# A minibinder on the strand edge of a MoaE family protein

The surface covered here belongs to a MoaE family protein. It consists of an exposed β-strand near the C-terminus, the strands beside it and the ends of nearby helices. An 85-residue minibinder pairs its third strand with the exposed one and lays its first helix alongside. All structures and binding effects described here are computed rather than measured, and may be mistaken.

Target sequence: MGTETSFEVVNAVLSAEPISVDQAIAAVESDTAGAVVSFSGVVRNHDGGKAVERLSYSAHPTAHQVMADVVARLAAEQTAAVDSAAPGGGSAQPVRIWAAHRIGMLEIGDPALVCAVAAAHRGQAFAVCSELVDRIKEQVPIWKEQFFTDGTVEWVGAGS

Starting binder, the first running best: MRVRVDNDEIEIDVDPKKYGLDSSRFMPDAKIKLIDEVRRRGYRLVDFYGKMEPRGNRNVISVVGRLRSDDGSDEKEFSFTAILQ

A model of the two together, with the target as the first chain:
């Protein structure tokens, strides 16, 4: 069980508290990582036709577990790919992953999804971060609620 | 409540009449019940778009979205409409 892995999931959660890119970067930095890549999905006021009064993110009760599973599965796949590319011994340097999606009420400009990946080289850091973001947005059952000043409400979620 | 799924209908255990005008309480409940029901049938919710428009003393809700089978081989569309008052 206590096997050495090339990937470490530092964090994969839904957070009712504010999240930040600085927090994520600090959590994944290490002596052996030459590259850190981060993503911040920020809440925006969209099309200029309607003013947004309130924003929130809601999640299915299973979303926390789905988030953890998505990230763990990505880490397992990336480990297998590294082993195939470097037979006879992969890198001893772990890839560190931090991900969080905000839930509850938030304001325009607040980060909704933050991911960070630290790796030995930038190519891997970019590739893993991009795939991480895509899978979270596609698979984690979270939806955005937008409350407009004209009294209408829109809900968008699960995939994009 | 009835939800259209392609050419069929399914029923989810939520009653719009119990919510008055409160769409913010209704929508999470309905979505949770929908996710649970389609999961029992071997499907996952792929996307979900809902809209509520106030109409006099009522709130009119419409929802559309897509489902995908657990093995990825099949995809269905769903929709429903609800009146809150």
């Amino acid at each position: 069980m206590g096997t050495e892995t090339s990937f470490e999931v530092v964090n994969a959660v839904l957070s009712a508290e504010p999240i930040s890119v600085d927090q994520a970067i600090a959590a994944v930095e290490s002596d052996t990582a030459g590259a850190v890549v981060s993503f911040s999905g920020v809440v925006r006021n969209h099309d200029g036709g309607k003013a947004v009064e309130r924003l929130s993110y809601s999640a299915h009760p299973t979303a926390h577990q789905v988030m953890a599973d998505v990230v763990a599965r990505l880490a397992a796949e990336q480990t297998a790919a590294v082993d195939s590319a470097a037979p006879g011994g992969g890198s001893a340097q772990p890839v560190r992953i931090w991900a969080a999606h905000r839930i509850g009420m938030l304001e325009i400009g607040d980060p909704a999804l933050v991911c960070a990946v630290a790796a030995a080289h930038r190519g891997q850091a970019f590739a893993v971060c991009s795939e991480l973001v895509d899978r979270i947005k596609e698979q984690v059952p979270i939806w955005k609620e937008q409350f407009f000043t004209d009294g209408t409400v829109e809900w968008v979620g699960a995939g994009s | 409540m009835r939800v259209r799924v392609d050419n069929d209908e399914i029923e989810i255990d939520v009653d719009p009449k119990k919510y008055g005008l409160d769409s913010s309480r209704f929508m999470p409940d309905a979505k949770i019940k929908l996710i649970d029901e389609v999961r029992r049938r071997g499907y996952r919710l792929v996307d979900f778009y809902g809209k509520m428009e106030p109409r006099g003393n009522r709130n009119v809700i419409s929802v559309v979205g897509r489902l995908r089978s657990d093995d990825g081989s099949d995809e269905k569309e769903f929709s429903f409409t609800a009146i809150l008052q």

## 1. E53→L and P54→F

At the end of the binder's pairing strand, E53 rests against target T152, and P54 against G151 and T152. With both replaced, the mutant is expected to be a much weaker binder and is set aside. It has no reliable docked position. Phenylalanine may be too bulky here, but the leucine could also be responsible.

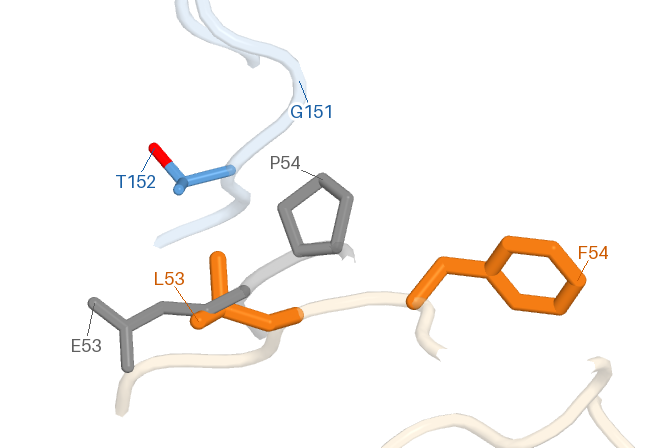
Binder edits E53→L and P54→F beside target G151 and T152, with old side chains gray, new ones orange and target residues blue. Each close-up shows one of several predicted models, with close polar atoms joined by dashes; the text follows the consensus of the predictions, so the two can differ.

## 2. N7→D

Binder N7 lies in a loop and has no lasting contact with the target. The edit leaves predicted affinity essentially unchanged, so N7 stays. Aspartate makes no steady contact either, which probably explains why its charge matters little.

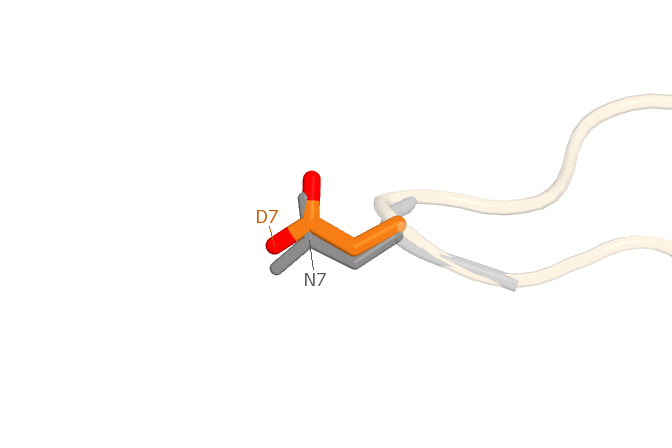
Binder edit N7→D, with no target residue near enough to be drawn.

## 3. I32→L, E53→H and P54→H

I32, on the binder's first helix, touches target P61, while binder E53 and P54 meet the target around T152. This mutant is far inferior by the score and is dropped. No dependable complex emerges. A ring has again replaced the compact proline, though the accompanying edits prevent assigning blame.

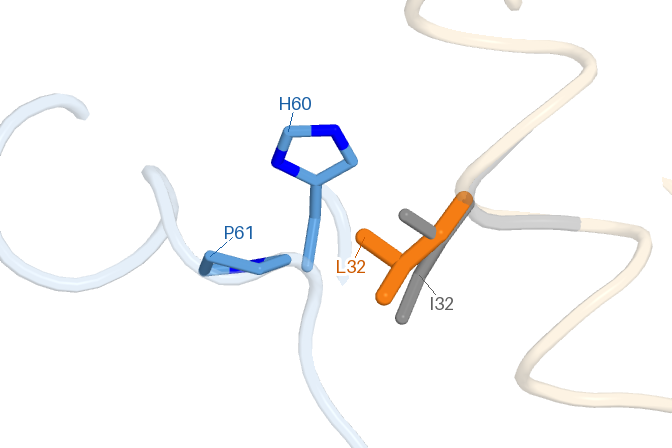
Binder edit I32→L near target H60 and P61.

## 4. D36→L, V46→I and M52→F

The binder's helix residue D36 hydrogen-bonds to target H60. On the binder strand, V46 and M52 pair through their backbones with target G159 and V153, and M52 also lies against V153 and W155. The edits are expected to reduce affinity sharply, and none is kept. The binding mode becomes uncertain. Leucine cannot make aspartate's hydrogen bond, and a rigid ring may fit less well than flexible methionine.

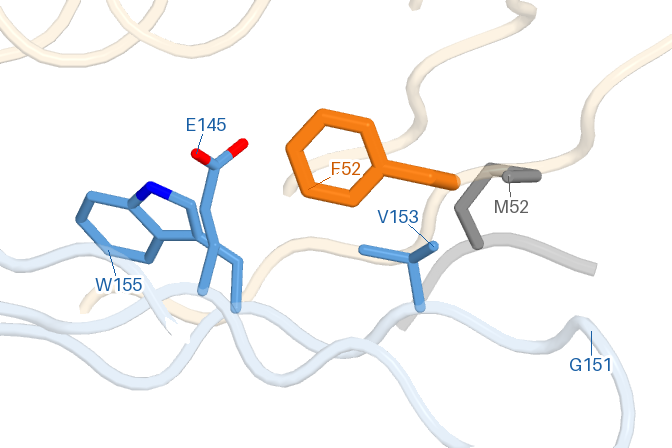
Binder edit M52→F among target E145, G151, V153 and W155.

## 5. D36→E, D47→W and P54→W

Binder D36 bonds to target H60, binder D47 pairs with the backbone of target A158, and binder P54 sits against target G151 and T152. A much weaker binder is expected, so the starting design remains the running best. The model cannot place this mutant with confidence. All three side chains grow, and crowding at any of them is plausible.

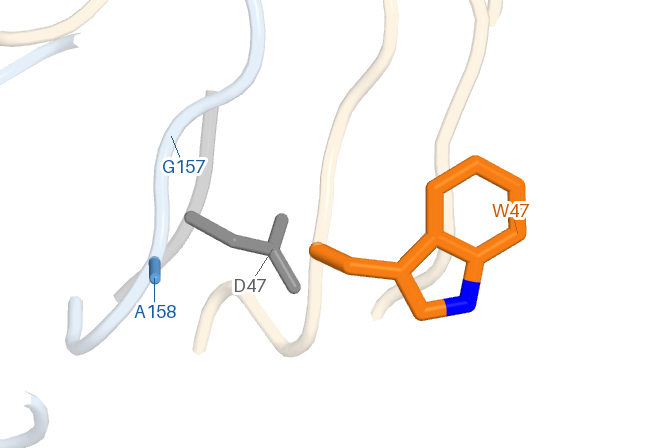
Binder edit D47→W beside target G157 and A158.

## 6. V46→F and G50→I

Binder V46 and G50 form backbone hydrogen bonds with target G159 and W155, respectively. By the score, the mutant is greatly inferior, and it is discarded. It finds no convincing placement. Glycine may leave room for the target's tryptophan that branched isoleucine would fill, although the phenylalanine's effect is not separated.

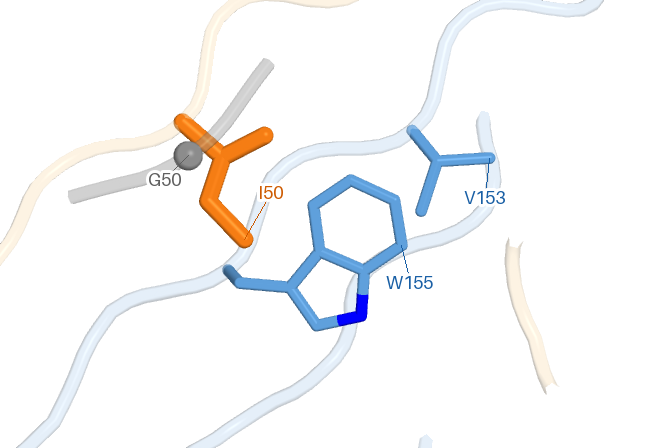
Binder edit G50→I beside target V153 and W155.

## 7. F48→W and Y49→F

Midway along the binder strand, F48 contacts target W155 and pairs with the backbone of G157. Binder Y49 lies against target E154 and V156 and hydrogen-bonds to E154. Together the edits are expected to enhance affinity, and the mutant becomes the running best.

Binder W48 keeps the backbone bond and now packs against target W143, W155 and G157. Binder F49 retains the packing without the hydrogen bond. Elsewhere, binder R39 gains a bond to the backbone of target S160, and binder D47 loses its pairing with A158. The broader indole ring probably helps by bridging the target's tryptophans, but neither edit is tested alone.

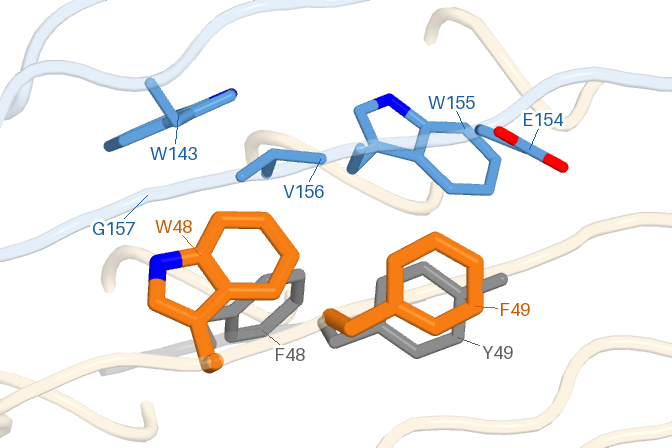
Binder edits F48→W and Y49→F with target W143, E154, W155, V156 and G157.

## 8. I35→Y

In the running best, I35 on the binder helix touches target H60 and S160. The mutant is expected to be a stronger binder, and Y35 is carried forward.

Tyrosine reaches target H60, P141 and W143, ring-shaped residues that likely suit a flat aromatic partner. Binder K31 also gains a hydrogen bond to target S58 and a salt bridge with E145, while binder R39 loses its bonds to target T62 and S160.

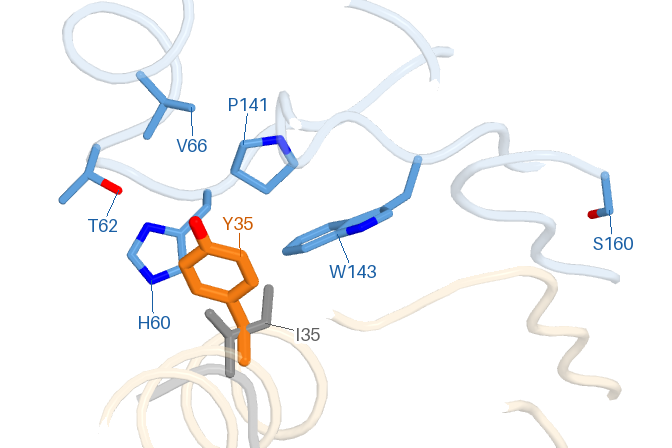
Binder edit I35→Y among target H60, T62, V66, P141, W143 and S160.

## 9. I32→E

Binder I32 now leans on both H60 and P61 of the target. This edit is expected to reduce affinity and is not retained. Glutamate touches the same residues, but binder Y35 loses target W143 and binder E53 loses T152. A carboxylate is costly to strip of water, so it probably covers this patch less well than isoleucine.

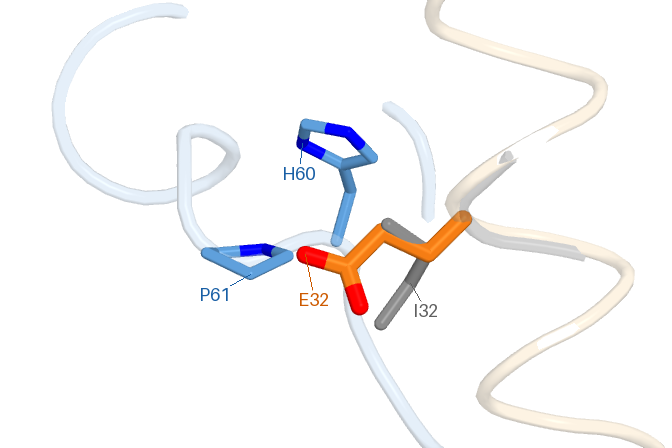
Binder edit I32→E against target H60 and P61.

## 10. Y35→A

The ring of binder Y35 contacts target H60, P141 and W143. The alanine mutant is far inferior by the score, and tyrosine stays.

Alanine has no steady partner on the target. Binder K31 loses its links to target S58 and E145, and binder D36 its bond to H60. New contacts from binder S23 and P28 to the target's tryptophans do not compensate. The tyrosine thus appears both to fill space and to seat the helix for its polar neighbors.

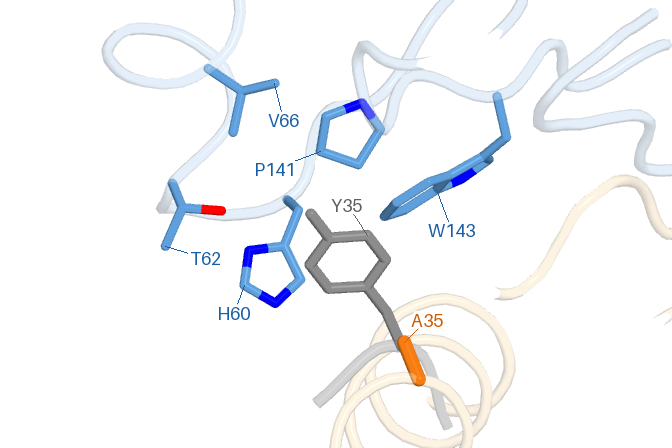
Binder edit Y35→A with target H60, T62, V66, P141 and W143.

## 11. P28→D

P28, in the binder's first helix, makes no persistent contact with the target. A stronger binder is expected from this edit, which joins the running best. The contacts do not explain the gain: aspartate merely sits near target E145, a like charge. Removing proline might ease the helix, but that is conjecture.

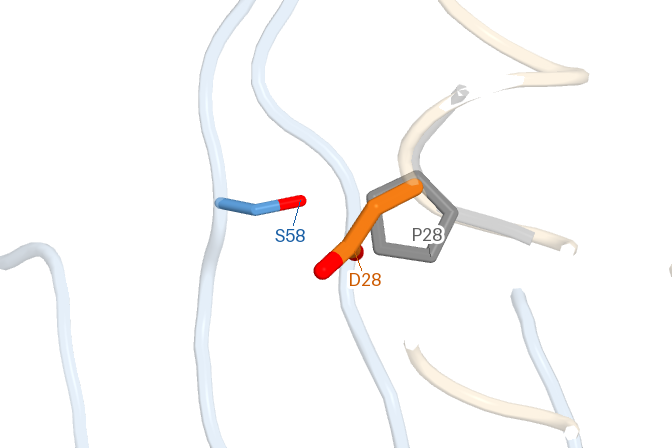
Binder edit P28→D near target S58.

## 12. K31→R and G50→A

Binder K31 hydrogen-bonds to target S58 and lies against W143, and binder G50 pairs with the backbone of target W155. The mutant is inferior by the score, so both original residues remain.

Arginine keeps lysine's contacts and forms a salt bridge with target E145. Alanine keeps the backbone bond and presses on target W155, while binder Y35 loses W143. Even a methyl group may crowd position 50, consistent with mutant 6, but the arginine could equally be the cause.

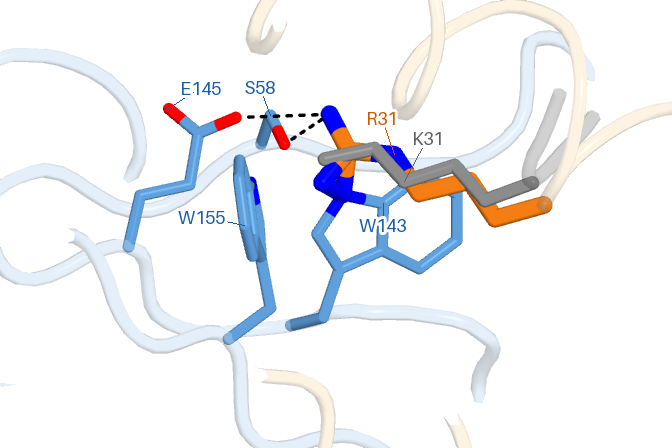
Binder edit K31→R with target S58, W143, E145 and W155.

## 13. K51→R

K51 on the binder strand sits close to the similarly charged K50 of the target. Predicted affinity is about level after the edit, and lysine is retained. Arginine adds packing and a salt bridge with target E154 but remains near K50. An exposed ion pair competes with water and may add little.

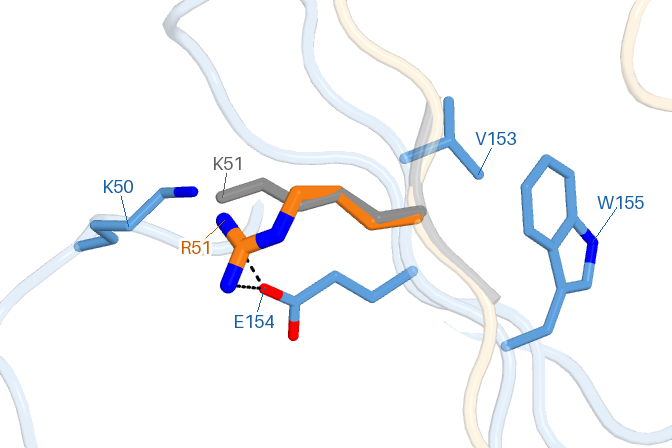
Binder edit K51→R with target K50, V153, E154 and W155.

## 14. S24→L, V46→H and R68→N

In the binder, helix residue S24 hydrogen-bonds to target E145, V46 grazes target G157 to G159, and R68, on the fourth strand, forms a salt bridge with target E138. The combination is expected to enhance affinity and becomes the running best.

Leucine settles against target F147 and V153. Histidine only brushes target G157 and A158, asparagine has no steady contact, and binder W48 loses a contact with target V156. Covering the hydrophobic patch with leucine is the likeliest benefit, though no mutant isolates it.

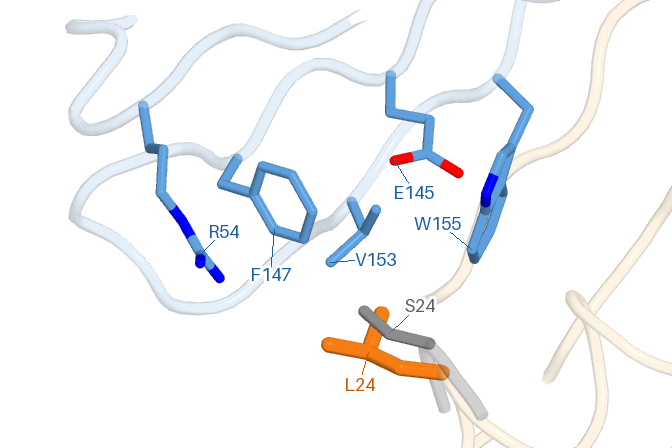
Binder edit S24→L with target R54, E145, F147, V153 and W155.

## 15. Y35→M and R44→H

Binder Y35 spans target H60, P141 and W143, and R44, on the binder's pairing strand, touches target Q139. This mutant is expected to be a much weaker binder and is rejected.

Methionine reaches only target H60, and histidine bonds to target E138. Binder L24 loses target V153 and binder K31 loses S58, while new hydrogen bonds form to target T62, A158 and S160. Loss of the aromatic ring is the probable cause, as in mutant 10, although R44→H may contribute.

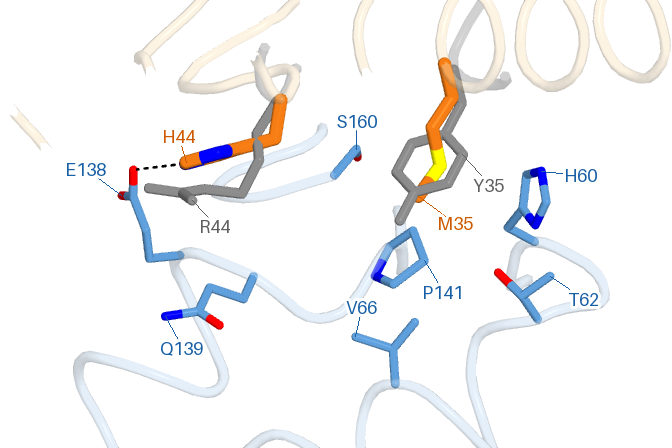
Binder edits Y35→M and R44→H with target H60, T62, V66, E138, Q139, P141 and S160.

## What this surface asks of a binder

The overall best is mutant 14, which carries S24→L, P28→D, I35→Y, V46→H, F48→W, Y49→F and R68→N. It is expected to be a much stronger binder than the starting design, and its interface is modelled with confidence.

Final binder: MRVRVDNDEIEIDVDPKKYGLDSLRFMDDAKIKLYDEVRRRGYRLHDWFGKMEPRGNRNVISVVGRLNSDDGSDEKEFSFTAILQ

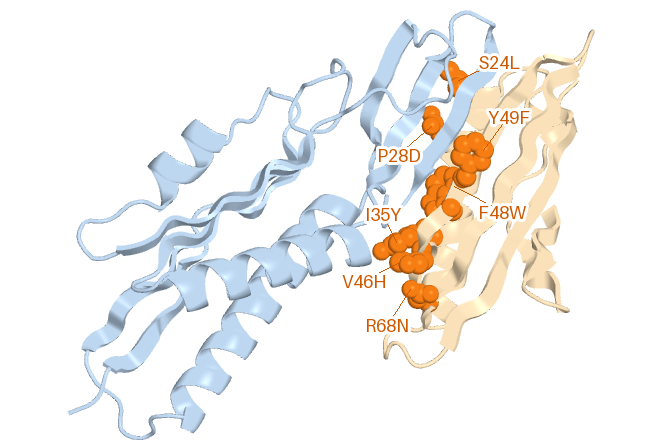
The final complex, with the target pale blue, the binder pale orange and side chains that differ from the start as orange spheres.

The predictions favor a binder strand whose backbone at positions 48, 50 and 52 pairs with target G157, W155 and V153, with nonpolar side chains covering the surface alongside. The clearest preference is for tyrosine at binder position 35, against target H60, P141 and W143. Binder W48 across the target's tryptophans, F49 over E154 and V156, and L24 on F147 and V153 are favored as parts of combined edits. On the binder helix, the favored design also has hydrophobic I32 on target H60 and P61, K31 bonding to S58 and E145, D36 bonding to H60, and D28, whose benefit is unexplained.

The predictions disfavor trimming the ring at binder position 35 or placing an acid at 32. Less certainly, since the evidence comes from combined edits, they argue against enlarging binder G50 or replacing P54 with an aromatic residue. An added salt bridge is not enough in itself to raise predicted affinity.